User: My target is a bacterial large polyvalent protein-associated domain-containing protein, possibly one domain of it: MTKEEVLQYDKKFRYMLLSRMQSDCEYYLNYGNRNPKRLWAGDEQRQIEYMLLLYDSFKEDEKPQWLTMDEILDYQMRMLEPAA

My starting design is a 72-residue minibinder: MTDEEVREQAARTFNAIIAADPGISGNDLMGQVMTLMHERIAPEPGITIDEFVHKMKIAYKVAAAKIDEAEQ

Predicted structure:
Amino acid sequence: MTKEEVLQYDKKFRYMLLSRMQSDCEYYLNYGNRNPKRLWAGDEQRQIEYMLLLYDSFKEDEKPQWLTMDEILDYQMRMLEPAA
Amino acid sequence: MTDEEVREQAARTFNAIIAADPGISGNDLMGQVMTLMHERIAPEPGITIDEFVHKMKIAYKVAAAKIDEAEQ
């Protein structure tokens, strides 16, 4: 699914997808042994890119109350940090 | 749908998908569960966005646990 296609979906679908992607990140970091195959987007970079795209697609008064920009950036830092 | 009904429906949806496509990847399986549950829950009369996302997170947890069991 392209970035343009993702933005064509209605609001409830975009909330569902963003919620799924947040849950993917939580699973990846806490339970999934950092396996990118469990991410909707298939890799860490794309996952964050699409989450930012979806988050930015909502007007300020429509931003999800269950996910903040700071949390997305925290996922980015934790998922894309250089291998130790 | 109550939270328990969501859990039960998510489990039924998961089982139906894997029965129809035993080789499905975990990512595609999660995608199909979430899409089908979205189709059932999004039209509920009067549902708020917070209620909708809450129920979708329940469905995710059910499917994720079952994918982990299947990958054992």

How does it sit?

Model: On binder helix 2, N27, M30 and M34 gather around target R20, and H38 rests on target M16. On helix 3, Y60 meets target S23 and D24, A64 touches target Y27, and D68 and E71 form salt bridges with target R38. All structures and outcomes here are computed, not measured.

User: With that as the baseline, what does A42D/D50I/A64Y do?

Model: Of these, only A64 has a steady partner, target Y27. The candidate ranks far lower. Y64 reaches target Y27 and R38, D42 forms a salt bridge with target K12, and I50 touches target Q65. These added contacts don't explain the drop.

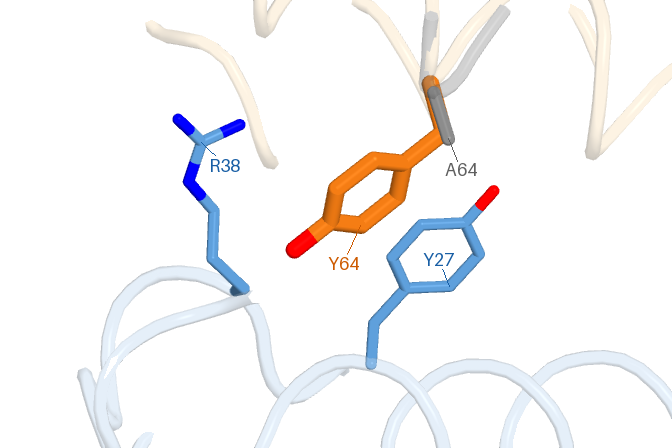
A64Y beside target Y27 and R38, with the old side chain gray, the new one orange and target residues blue. Dashes in these pictures mark polar contacts in a single prediction; the text counts only contacts that most of the models share.

User: What about A42I/Y60L/D68N?

Model: Y60 hydrogen-bonds to target D24, and D68 pairs with target R38. Predicted affinity is far lower, and no reliable pose emerges. Losing both the hydroxyl and the negative charge may be responsible.

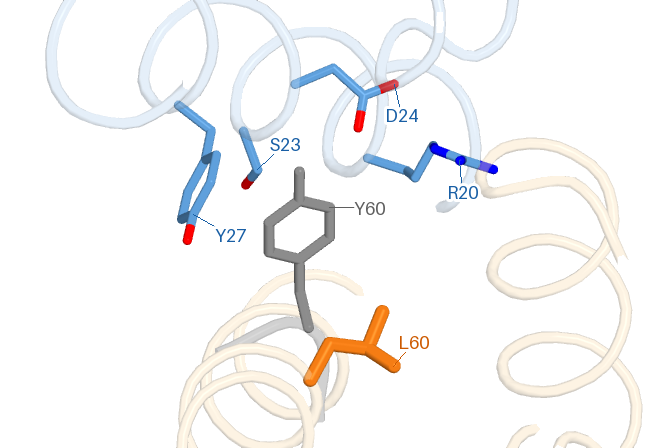
Y60L, overlaid on the baseline pose, near target R20, S23 and D24.

User: And I47M/D50N/K57L?

Model: None of the three steadily touches the target. This candidate is predicted to bind much worse. Its placement is uncertain, and the baseline contacts offer no explanation.

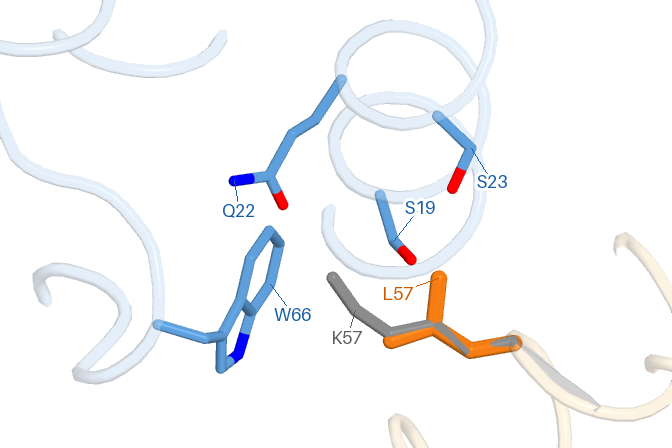
K57L, overlaid on the baseline pose, near target S19 and Q22.

User: How does N27Y/F52D/E71M fare?

Model: N27 hydrogen-bonds to target R20, E71 pairs with target R38, and F52 has no steady partner. It ranks far lower, with no dependable pose, possibly because polar links to both arginines are removed.

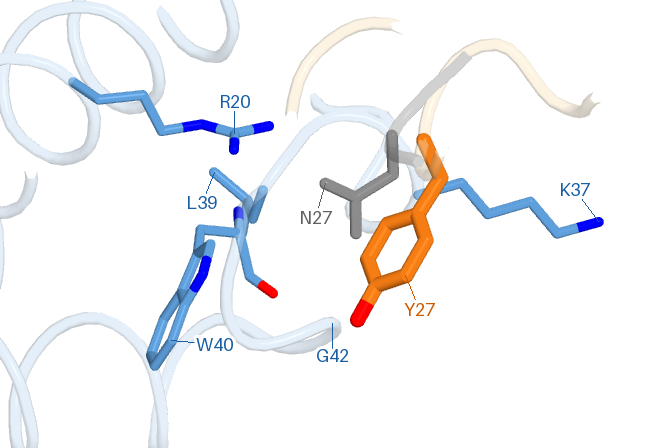
N27Y, overlaid on the baseline pose, near target R20 and W40.

User: What happens with M34R/I47Q/A64I?

Model: M34 lies against target R20 and A64 against target Y27, while loop residue I47 makes no lasting contact. The mutations are predicted to diminish binding sharply. The pose is unresolved, but an arginine beside target R20 could be repelled.

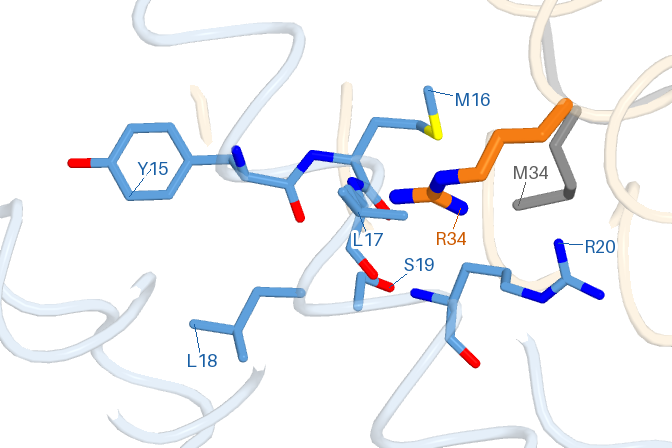
M34R, overlaid on the baseline pose, near target M16 and R20.

User: And F52L/M56T/K57R?

Model: All three sit on helix 3 without steady target contacts. The candidate ranks far higher and becomes the baseline. L52 now touches target K12, T56 meets target M16, and R57 hydrogen-bonds to target S19 and Q22. Binder M34, H38 and V53 also gain contacts, though A64 leaves target Y27. Smaller side chains may let the helix settle closer while arginine adds hydrogen bonds, but no single mutation can take the credit.

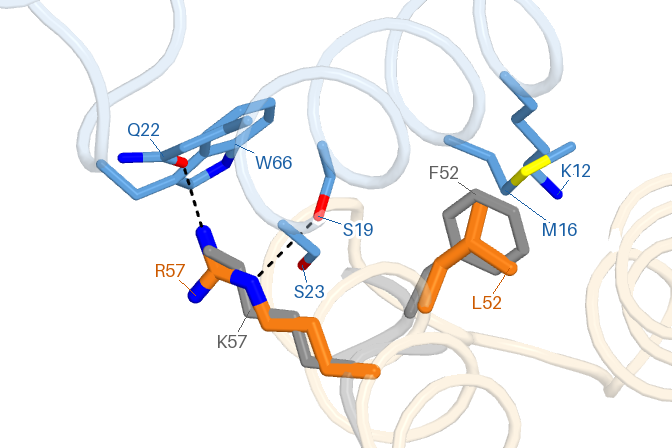
K57R and F52L with target K12, M16, S19 and Q22.

User: What does T35V/A42E/I67Q do?

Model: T35 grazes target F13, the A42 backbone hydrogen-bonds to target K12, and I67 leans on target R38. Predicted affinity is lower. V35 nestles against target F13, E42 forms a salt bridge with target K12, and Q67 hydrogen-bonds to target R38. However, binder N27 and Y60 lose hydrogen bonds to the target backbone, which may outweigh those gains.

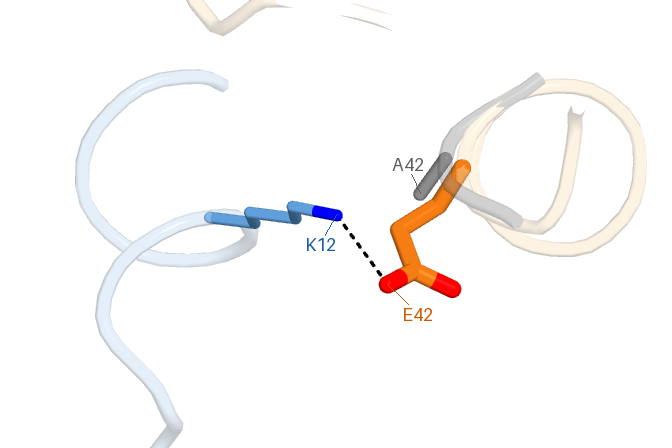
A42E beside target K12.

User: How about H38F/A63V/A70L?

Model: H38 sits against target K12, F13 and M16, and neither alanine has a steady partner. The ranking is essentially unchanged, so the baseline stays. F38 keeps the same neighbors, suggesting that this site uses histidine's flat ring more than its polarity. V63 and L70 pick up no lasting contacts.

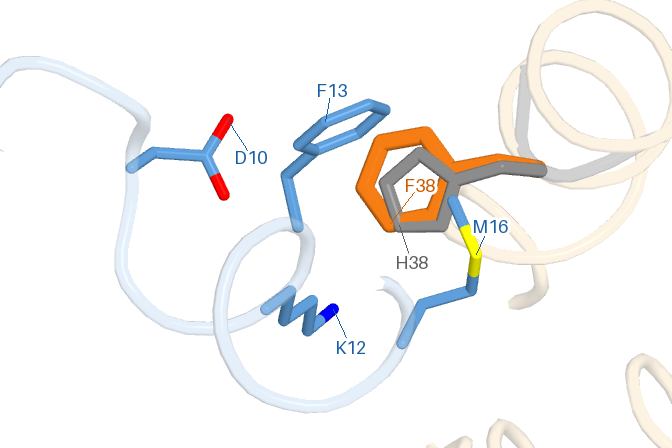
H38F among target K12, F13 and M16.

User: And M30W/L52Y/A64D?

Model: M30 touches target R20, L52 touches target K12, and A64 brushes target R38. The candidate is predicted to bind far worse and has no trustworthy placement. The larger rings may crowd the interface.

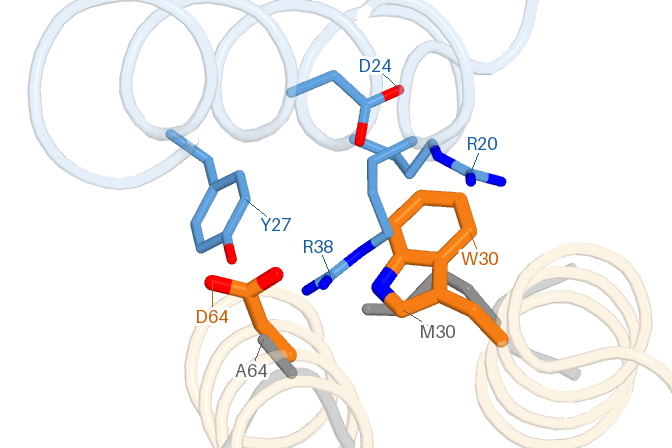
M30W and A64D, overlaid on the baseline pose, near target R20, Y27 and R38.

User: What about D3E/E51A/A64N?

Model: Only A64 reaches the target, just grazing R38. This set ranks far lower. No reliable pose emerges, and that faint contact doesn't account for the loss.

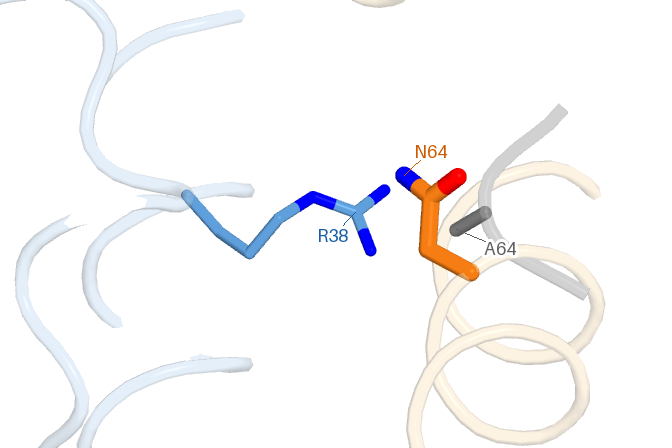
A64N beside target R38.

User: How does N15D/L29V/A64N fare?

Model: Again, A64 grazes target R38 and the other two lack steady contacts. Predicted affinity is higher, and this becomes the baseline. N64 rests on target Y27 and hydrogen-bonds to target R38, as suits a small amide, while D15 and V29 stay off the interface. Since the previous candidate also carries A64N, the accompanying mutations matter, perhaps through the binder's own fold.

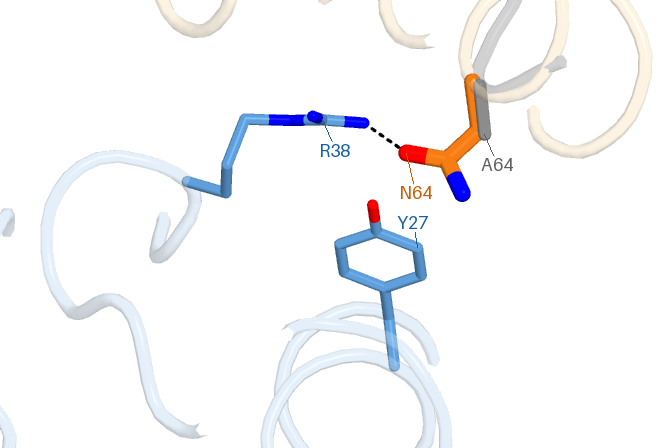
A64N with target Y27 and R38.

User: What happens with H38V/R57F/I67R?

Model: H38 covers target K12, F13 and M16, R57 bonds to target S19 and Q22, and I67 touches target R38. The candidate ranks far lower, its pose unresolved. Phenylalanine cannot make arginine's hydrogen bonds, and binder R67 might repel target R38.

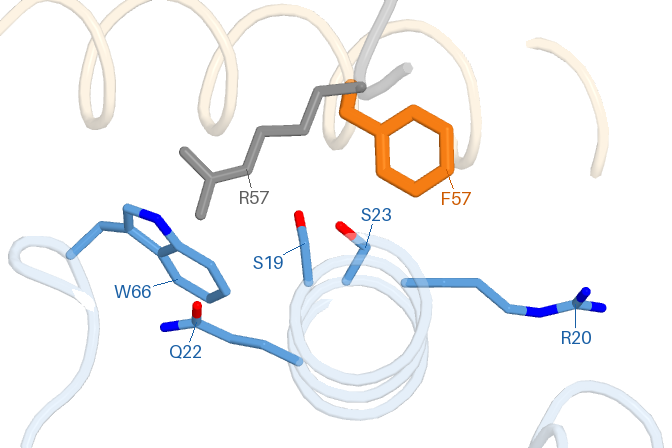
R57F near target S19, Q22 and W66.

User: And I49R/L52K/Y60V?

Model: I49 and L52 both contact target K12, while Y60 spans target R20, S23 and D24. These mutations are predicted to diminish binding greatly, leaving no clear placement. Positive charges beside the target lysine and loss of the tyrosine are both plausible causes.

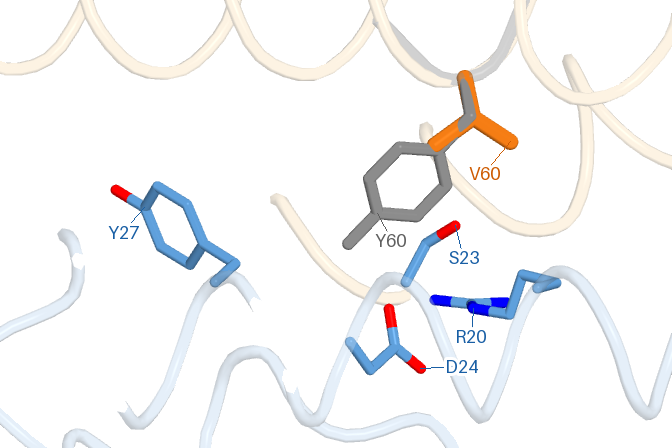
Y60V, overlaid on the baseline pose, near target R20, S23 and D24.

User: What does N27E/H38Y/V53M do?

Model: N27 hydrogen-bonds to target R20 and the target L39 backbone, H38 lies by target F13, and V53 touches target W66. Predicted affinity is much lower, with no dependable pose. Each replacement is larger, so crowding could outweigh any attraction between glutamate and target R20.

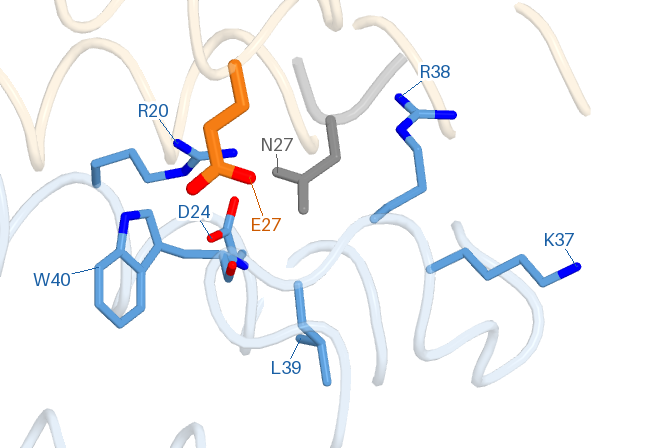
N27E, overlaid on the baseline pose, near target R20, L39 and W40.

User: How about G31Y/R57M/N64S?

Model: G31 skims target R20, R57 bonds to target S19 and Q22, and N64 meets target Y27 and R38. It ranks far lower and cannot be placed reliably. Tyrosine may not fit where glycine sits, and methionine cannot donate arginine's hydrogen bonds.

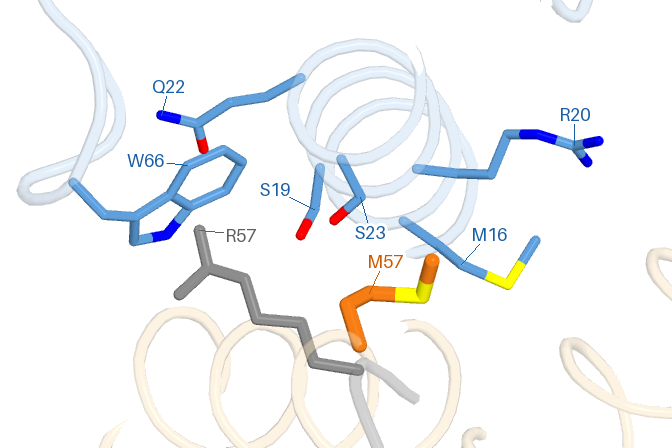
R57M near target S19 and Q22.

User: And H38R/D68N/E71K?

Model: Binder H38 lies against target K12, F13 and M16, while D68 and E71 pair with target R38. The candidate is predicted to bind much worse. Its pose is uncertain, but the added positive charge probably suits neither target K12 nor target R38.

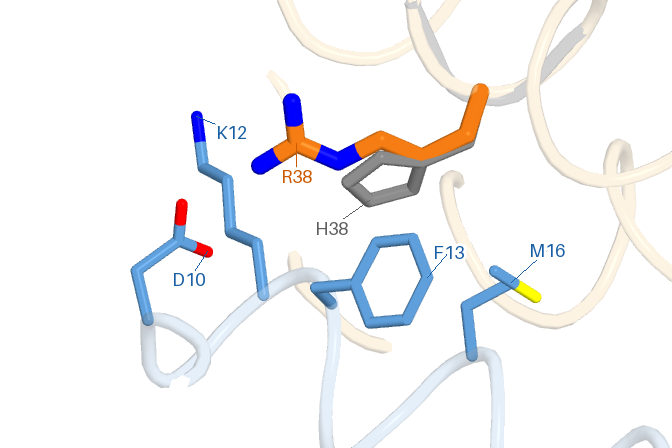
Binder H38R, overlaid on the baseline pose, near target K12, F13 and M16.

User: What about A42H/V53Y/I67A?

Model: The A42 backbone bonds to target K12, V53 touches target W66, and I67 rests on target R38. Predicted affinity is far lower, without a convincing pose. Tyrosine might be too bulky at 53, and alanine too short at 67.

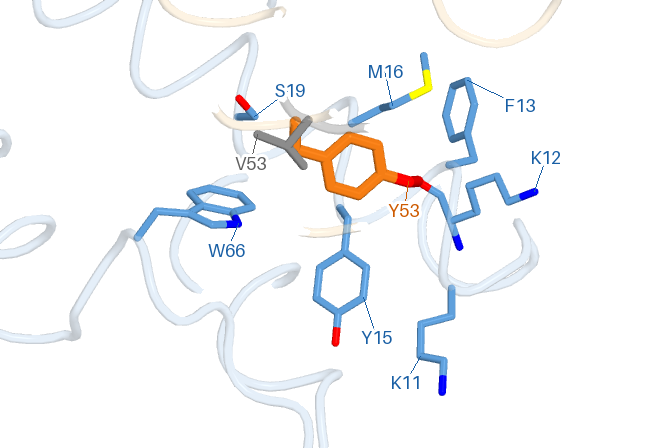
V53Y near target Y15, S19 and W66.

User: Which design is best overall?

Model: The one carrying F52L/M56T/K57R and N15D/L29V/A64N. It ranks far higher than the start, and its interface is predicted with confidence.

Its sequence is: MTDEEVREQAARTFDAIIAADPGISGNDVMGQVMTLMHERIAPEPGITIDELVHKTRIAYKVANAKIDEAEQ

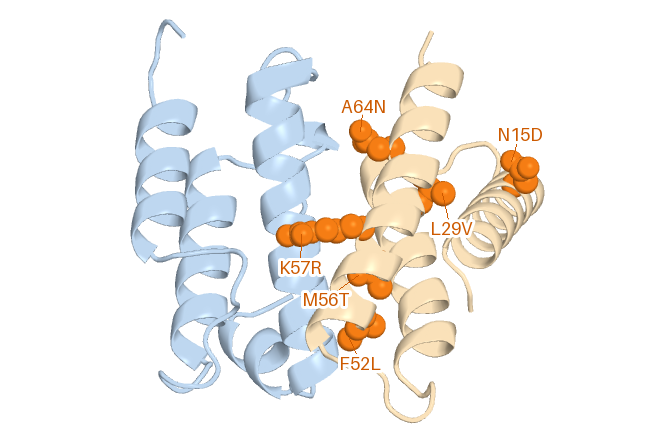
The final complex, with the target pale blue, the binder pale orange and side chains that differ from the start as orange spheres.

User: What does this target want from a binder?

Model: Because the mutations come in groups, preferences at single positions are inferences. On binder helix 2, the predictions favor a short amide at 27 and flexible methionines at 30 and 34, all around target R20. Position 38 suits a compact ring against target K12, F13 and M16, either histidine or, apparently, phenylalanine.

On helix 3, they favor modest aliphatic side chains at 49, 52 and 53 against target K12, Y15 and W66, and a small threonine at 56 against target M16. Arginine at 57 supplies hydrogen bonds to target S19 and Q22, and tyrosine at 60 gives both packing and hydrogen bonding at target D24. Around target R38, they favor an amide at 64, a hydrophobic side chain at 67 and acids at 68 and 71.

They argue against positive charges facing target K12, R20 or R38, extra bulk at binder 27, 30, 31, 52 or 53, and giving up binder R57 or Y60. Added contacts alone are a poor guide, since both candidates that gain a salt bridge to target K12 rank lower.